# Fitting a minibinder to a strand edge on a DUF91 protein

The edge of a β-strand offers backbone amides and carbonyls that can hydrogen-bond to water as readily as to another protein. A binder has to replace that water and also suit the side chains nearby. On this target, a DUF91 domain-containing protein from Eubacteriales, those side chains were a mixture of small, hydrophobic and charged groups.

Target sequence: MICGKLEACVKRTIKGQSPDKCDNRKENCIEFSDTRMYVKCEEKKKKYILENTMGKHVVSYRMDGGIVHVDAKVPEGVAKCDYLYVIDTDKPTAVLTELKGVDVAKAIQQIDSTLMLFSGFFRKCSKVYGRIIVASAVPKLNASPAYVKLQNKLRNSYRGNLKVASIQLIERDTDLPVVK

Starting minibinder, 76 residues: GFIEVEIKERDNGIVEIEVEIENDENGDFYMYAEFSKGDDDEDVLDEFLEILEEIYDDENKEELEEIKKAIRKAIN

Predicted starting complex, target first:
């Protein structure tokens, strides 16, 4: 079962309240919730760093193994993004981050699936950004229909953008709208 | 082969590296990364450059080495 309480959880957590008891409290969905300067995830020499230069409250959610219940069977082929960062702007700003070895196509699918699964939350965000970091060179993506479709979706429906990087991406919160 | 690199430094010390690679045998590839200038993460930079070397089937190794030097200089 996918968590249906994400919006309410975000609202309480951003206000500095601990999440109230929830039916799935065995699941540790929140990695951190504070105003730290460096919001980071890293796996096997793939790194994403978001610099919180405006000092906003940031909540980090684990998607796999957190929001998706370990006791519930997730159907094979249900793709989900690994990391969700929520920044406490007037309306929340969301960053969906995937760290992959070489499979950019799968990362695109995982971000797109996550947008659909939590569309009620993401549609209320001011902006939603997608970030993919891989441990390889990337075949040129301009001919990939899935890439173009996700890029257009994030831009046109979520006021954000999609970046794909090799090895490391370091960006300031104020630079999130900057496209490459 | 063909290799083209663009290096940009932002005012906050972030260095953007963009590389386009055309390889007759392996096809066309793209690499993009951002690094903090003066950062002690030399292992991360080394991994980026190893991938670049692996992809670039270079008849002109001098060109590749000059590009690697430029990238290292821009980040250090």
């Amino acid at each position: 079962m996918i968590c249906g309480k994400l919006e309410a959880c975000v609202k309480r957590t951003i206000k500095g309240q601990s999440p109230d008891k929830c039916d799935n409290r065995k699941e540790n969905c929140i990695e951190f919730s504070d105003t730290r300067m460096y919001v980071k995830c890293e796996e096997k020499k793939k790194k994403y760093i978001l610099e919180n230069t405006m000092g906003k409250h940031v909540v980090s959610y684990r998607m796999d193994g957190g929001i998706v219940h370990v006791d519930a069977k997730v159907p094979e082929g249900v793709a989900k993004c690994d990391y969700l960062y929520v920044i406490d702007t007037d309306k929340p700003t969301a960053v969906l981050t995937e760290l992959k070895g070489v499979d950019v196509a799968k990362a695109i699918q995982q971000i797109d699936s996550t947008l659909m699964l939590f569309s009620g939350f993401f549609r209320k965000c001011s902006k939603v950004y997608g970030r993919i970091i891989v441990a390889s060179a990337v075949p040129k993506l301009n001919a990939s229909p899935a890439y173009v479709k996700l890029q257009n979706k994030l831009r046109n429906s979520y006021r954000g953008n999609l970046k794909v990087a090799s090895i490391q991406l370091i960006e300031r919160d104020t630079d999130l709208p900057v496209v490459k | 082969g063909f290799i083209e690199v663009e290096i940009k430094e932002r005012d906050n010390g972030i260095v953007e590296i963009e590389v386009e690679i055309e390889n007759d045998e392996n096809g066309d590839f793209y690499m993009y990364a951002e690094f903090s200038k003066g950062d002690d993460d030399e292992d991360v930079l080394d991994e980026f450059l190893e991938i670049l070397e692996e992809i670039y089937d270079d008849e002109n190794k001098e060109e590749l080495e000059e590009i690697k030097k430029a990238i290292r200089k821009a980040i250090n």

The binder's third strand paired with the target's backbone at Val138, Ser166 and Gln168, with the binder's first helix alongside. Each variant made one substitution in the current lead, initially the starting design. All structures and effects here were predicted by a model, not measured, and real binding may differ.

## Y30E

Binder Tyr30, in the third strand, met the target only through backbone pairing with Val138. With glutamate there, the predicted effect was positive, and this variant became the current lead.

Glu30 kept the pairing, lay against target Lys140 and hydrogen-bonded to the backbone of target Leu141. A carboxylate probably suited this loop because it can accept hydrogen bonds while sitting near a positive charge.

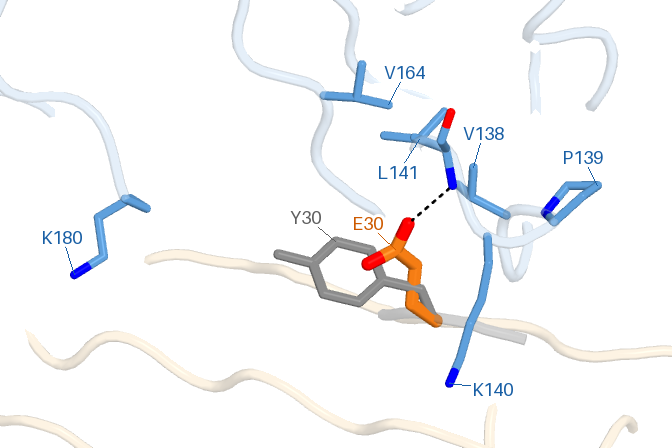
Y30E, with the old side chain in gray, the new one in orange, and target residues including Val138, Lys140 and Leu141 in blue. Throughout, dashed lines are the polar contacts of just the one model drawn; the text follows the consensus of the predictions, so the two can differ.

## Y32L

Further along that strand, binder Tyr32 rested on target Ala165 and Lys180 and paired with the backbone of target Ser166. Leucine was predicted to weaken binding and was not kept.

Only the backbone pairing survived at this position, and binder Arg10 lost its salt bridge to target Asp175. The shorter, branched side chain apparently could not cover the surface that the flat ring had.

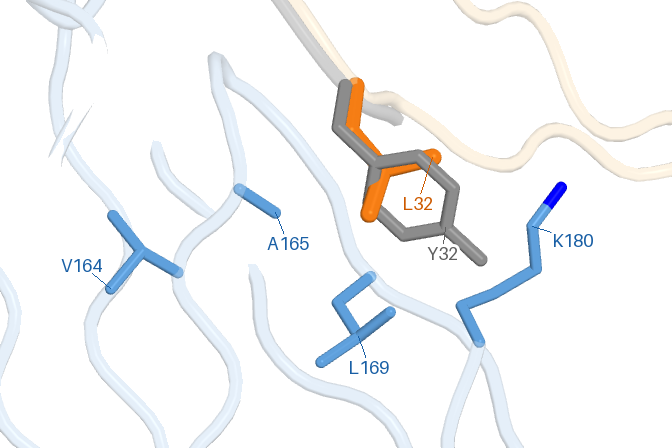
Y32L beside target Ala165, Leu169 and Lys180.

## D28E

Binder Asp28, also in the third strand, touched target Lys140 and paired with its backbone. Lengthening it to glutamate left predicted binding about the same, so aspartate stayed.

Glu28 preserved those contacts. Binder Glu30 lost its hydrogen bond to target Leu141, suggesting that this bond alone did not explain the earlier gain.

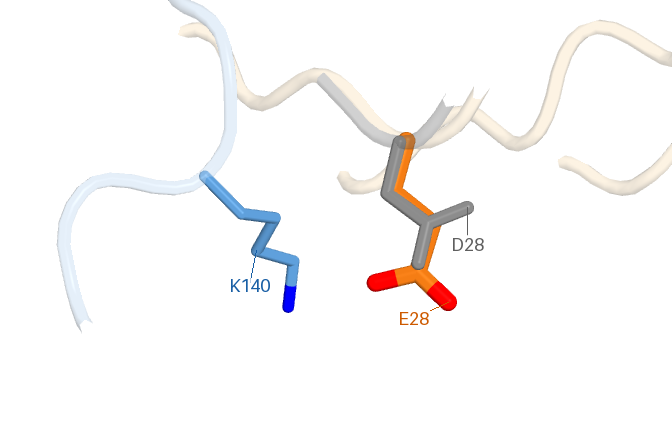
D28E next to target Lys140.

## F48T

From the first helix, binder Phe48 pressed against target Ser166 and Ile167. Substituting threonine brought a large predicted loss, and phenylalanine was retained.

Thr48 only grazed target Ile167, while binder Met31 and Ile51 lost contact with target Ala137 and Ala135, respectively. Removing the ring probably left a hollow that disturbed the surrounding packing, and threonine is also a poor helix former.

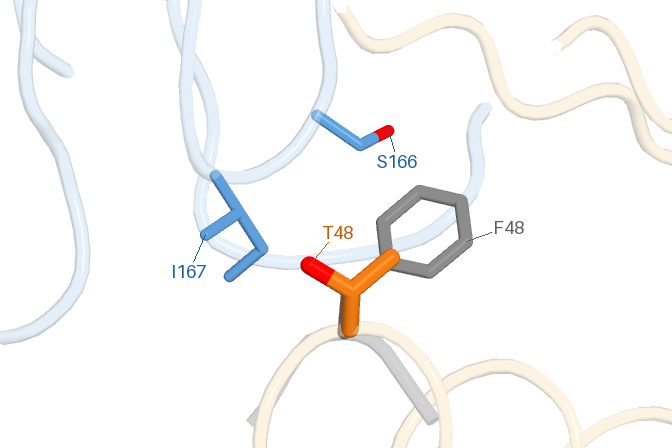
F48T facing target Ser166 and Ile167.

## F29E

Binder Phe29, in the third strand, covered Ala137, Val138 and Pro139 of a target loop. The predicted effect of glutamate was neutral, leaving the current lead in place.

Glu29 still reached target Ala137 and Val138, so the ring's contact with the proline seemed dispensable.

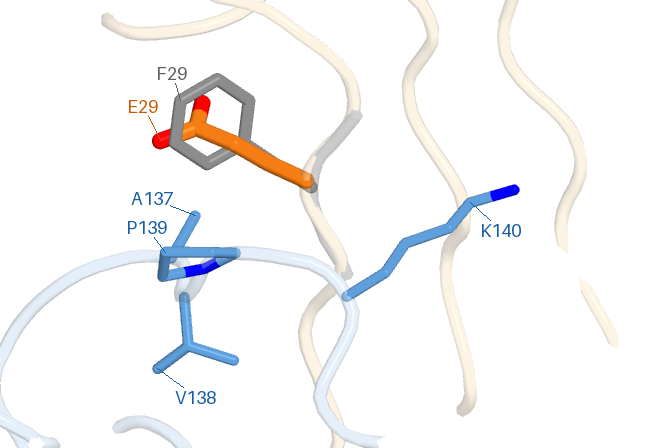
F29E along the target loop from Ala137 to Lys140.

## M31I

Isoleucine replaced binder Met31, a third-strand residue that spanned target Ala137 and Ser166. The predicted effect was negative, and the substitution was dropped.

Ile31 reached only the alanine. Binder Glu30 also lost its contacts with target Lys140 and Leu141, and binder Glu47 its salt bridge to target Lys45. Methionine's long, flexible chain likely fitted a space that a β-branched one could not.

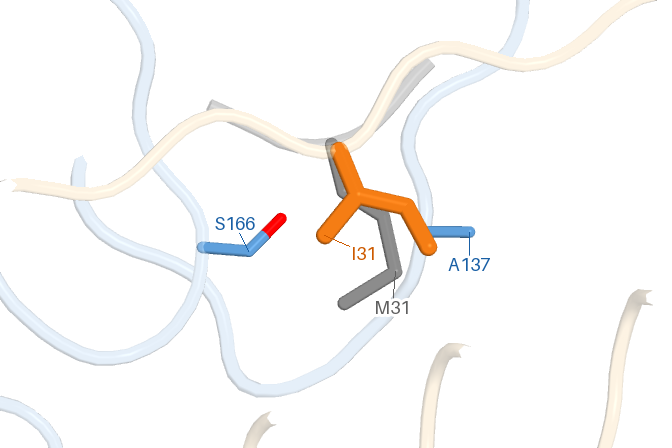
M31I with target Ala137 and Ser166.

## Y32E

This variant put glutamate in place of binder Tyr32, the ring lying on target Ala165 and Lys180. The result was a predicted loss, so tyrosine remained.

Glu32 held only the backbone pairing, and binder Glu34 lost touch with target Lys163 and Leu169. Since hydrophobic and charged replacements had both fared worse, the missing ring was the likeliest shared cause.

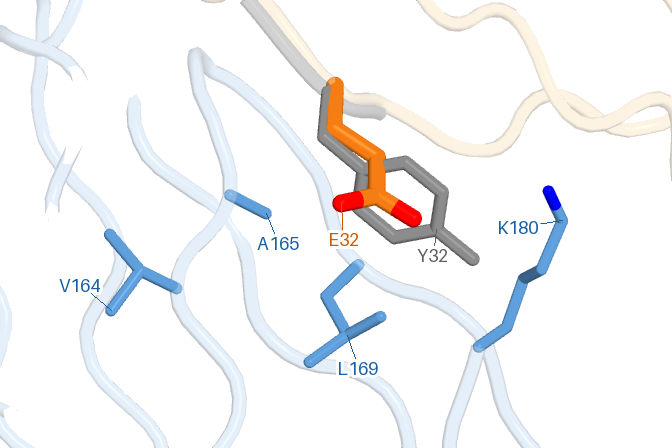
Y32E near target Ala165, Leu169 and Lys180.

## I14E

In the second strand, binder Ile14 made a hydrophobic contact with target Ile170. Glutamate was predicted to weaken binding and was not carried forward.

Glu14 gave up that contact and sat close to target Glu51. Lost packing and repulsion between the carboxylates could both have contributed.

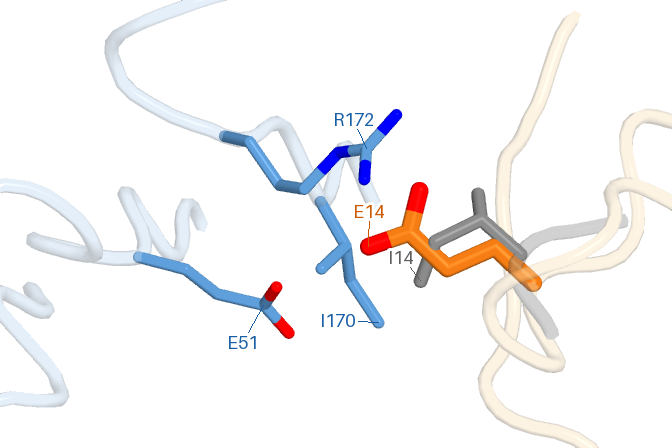
I14E among target Glu51, Ile170 and Arg172.

## D40L

Asp40, in a binder loop, hydrogen-bonded to target Gln168. Exchanging it for leucine produced no appreciable predicted change, and the current lead stood.

Leu40 found no lasting partner on the target. The lost hydrogen bond may have been worth little because water could replace it.

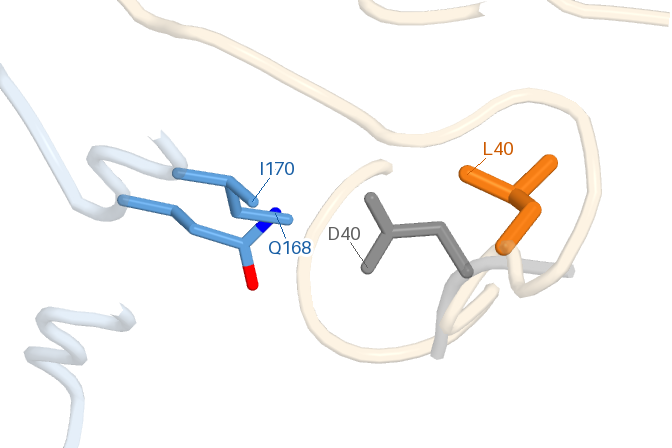
D40L near target Gln168 and Ile170.

## K8D

Binder Lys8, in the first strand, had no persistent contact with the target. Reversing its charge with aspartate was predicted to make little difference, so lysine stayed. Asp8 was equally detached, which probably explained the indifference.

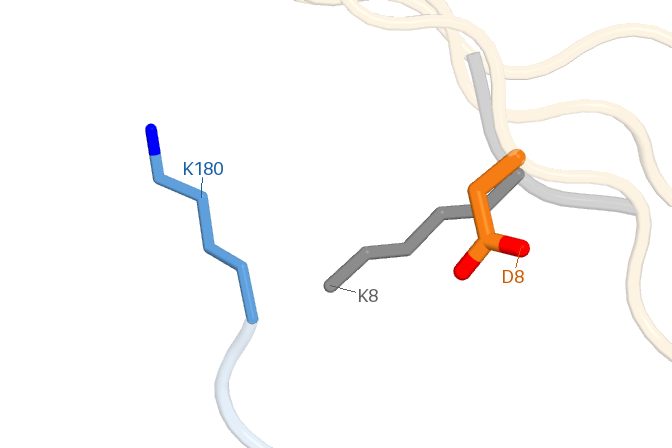
K8D with target Lys180.

## E34T

Binder Glu34, in the third strand, formed a salt bridge with target Lys163, touched target Leu169 and bonded through its backbone to target Gln168. Threonine was predicted to strengthen binding, and it joined Glu30 in the current lead.

Thr34 kept the bonds to target Gln168 and traded the other contacts for a hydrogen bond to the backbone of target Ile170. Binder Ile51 also regained target Ala137. A short hydroxyl-bearing side chain that favors strands plausibly served this edge better than a flexible ion pair.

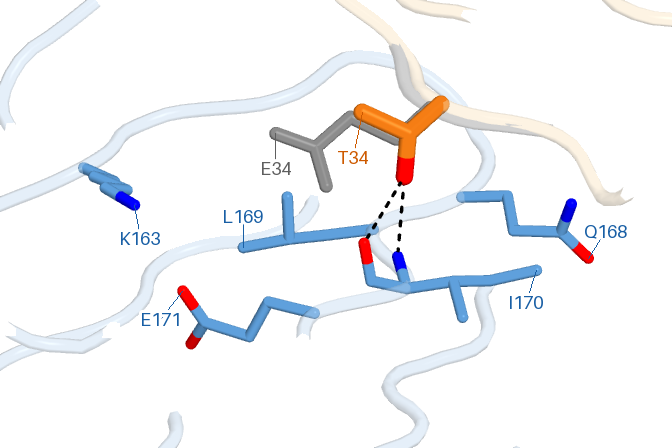
E34T beside target Lys163, Gln168, Leu169 and Ile170.

## D28E alongside Thr34

Binder Asp28, still touching and pairing with target Lys140, was again changed to glutamate. Predicted binding held level, and the substitution was not adopted.

Glu28 stayed against the lysine but this time lost the backbone bond, which suggested that this end of the pairing contributed little.

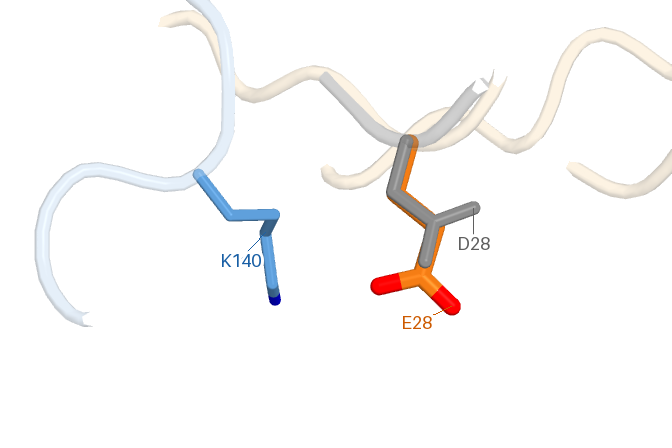
D28E beside target Lys140.

## Y32F

Phenylalanine removed just the hydroxyl from binder Tyr32, which contacted target Ala165, Ser166 and Lys180. The predicted effect was neutral, and the current lead kept tyrosine.

Phe32 lost target Lys180 but retained the backbone pairing and, unlike leucine or glutamate, the contact with target Ala165. Together these variants pointed to an aromatic ring over the alanine as the useful feature.

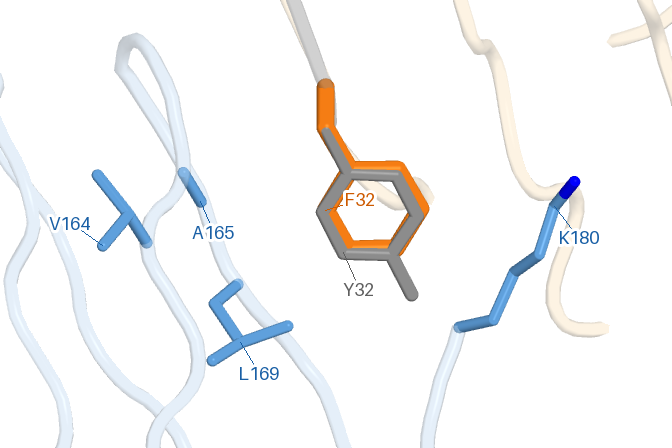
Y32F with target Ala165, Leu169 and Lys180.

## D39Q

Binder Asp39 lay in a loop without engaging the target. Glutamine gave neither a predicted gain nor a loss and was not kept. It too stayed clear of the target, so charge here seemed unimportant.

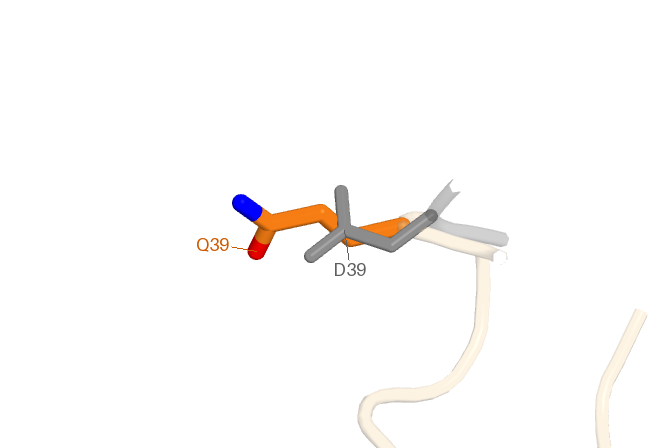
D39Q, with no target residue near enough to draw.

## K61P

Lys61 sat in the binder's second helix, off the interface. Proline left predicted binding essentially unchanged, and lysine was retained.

Pro61 made no stable target contact either. Proline often disrupts helices, however, and this result did not establish that the fold would be equally stable.

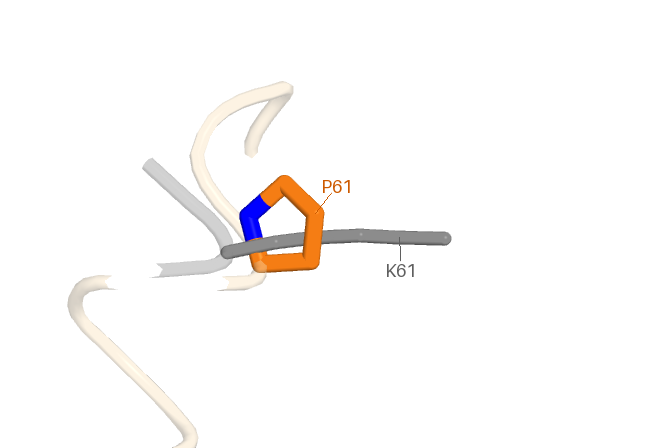
K61P, with no target residue within drawing distance.

## V44W

In the first helix, binder Val44 leaned on target Gln168. Tryptophan made no clear difference to predicted binding, so valine stayed.

Trp44 spread across target Glu42, Lys45, Lys46, Lys47 and Ile167, and binder Phe35 now touched target Gln168. The contacts did not explain why this wider footprint brought no benefit.

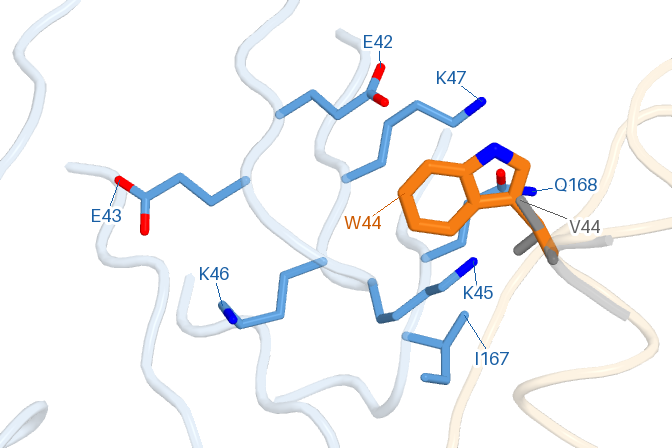
V44W among target Glu42, Lys45, Lys46, Lys47, Ile167 and Gln168.

## I55Y

Binder Ile55, further along that helix, touched target Ala137. With tyrosine the prediction was much the same, and the current lead was unchanged. Tyr55 met the same alanine, its extra bulk apparently finding nothing more to cover.

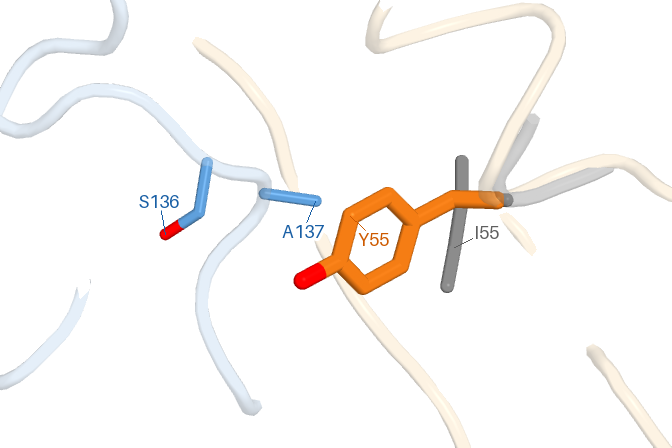
I55Y near target Ser136 and Ala137.

## D41G

Binder Asp41, in a loop, had formed a salt bridge with target Lys47 in the starting design but had no regular target partner in the current lead. Glycine had a neutral predicted effect and was not adopted. Gly41 was likewise unengaged, so there was probably little to lose.

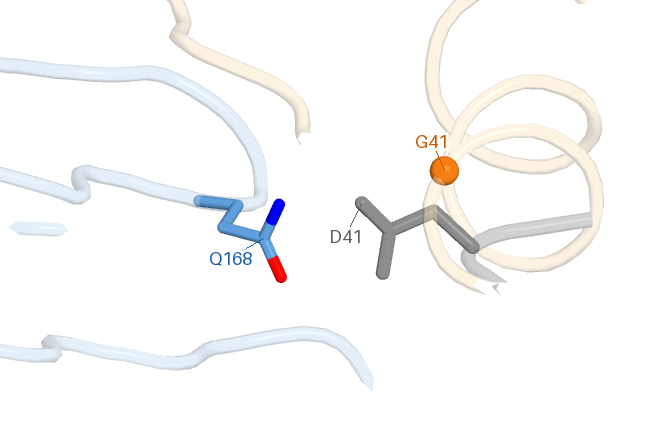
D41G with target Gln168.

## The final design: Y30E and E34T

The best design carried Y30E and E34T, which together gave a large predicted gain over the start, and its interface was modelled with confidence.

Final sequence: GFIEVEIKERDNGIVEIEVEIENDENGDFEMYATFSKGDDDEDVLDEFLEILEEIYDDENKEELEEIKKAIRKAIN

In this model, binder Glu30 also formed a salt bridge with target Lys180, and binder Glu22 formed one with target Lys140.

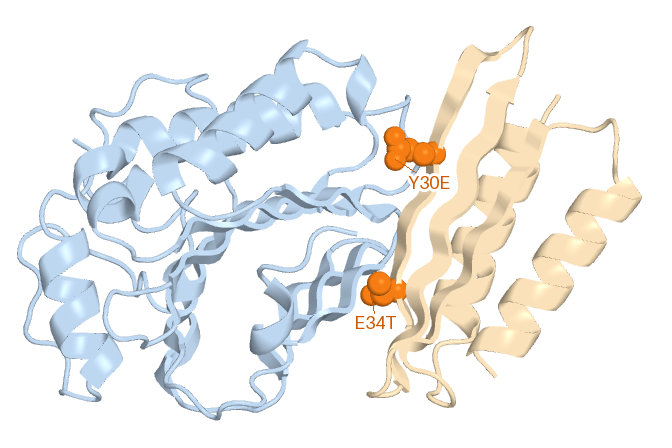
The final complex, with the target in pale blue, the binder in pale orange, and the Y30E and E34T side chains as orange spheres.

## What this target wants from a binder

The predictions favored a binder strand paired with target Val138, Ser166 and Gln168, carrying side chains that could also hydrogen-bond to the target's backbone. Glutamate suited binder position 30, near the target's lysines, and threonine suited position 34.

Packing appeared to depend on shape. On the binder, the predictions favored an aromatic ring at 32 over target Ala165, flexible methionine at 31, a hydrophobic residue at 14 against target Ile170, and especially bulky phenylalanine at 48 against target Ser166.

They disfavored a small polar residue at binder position 48, losing the ring at 32, β-branching at 31 and an acid at 14 near target Glu51. Larger rings at binder positions 44 and 55, and substitutions away from the interface, offered no predicted advantage.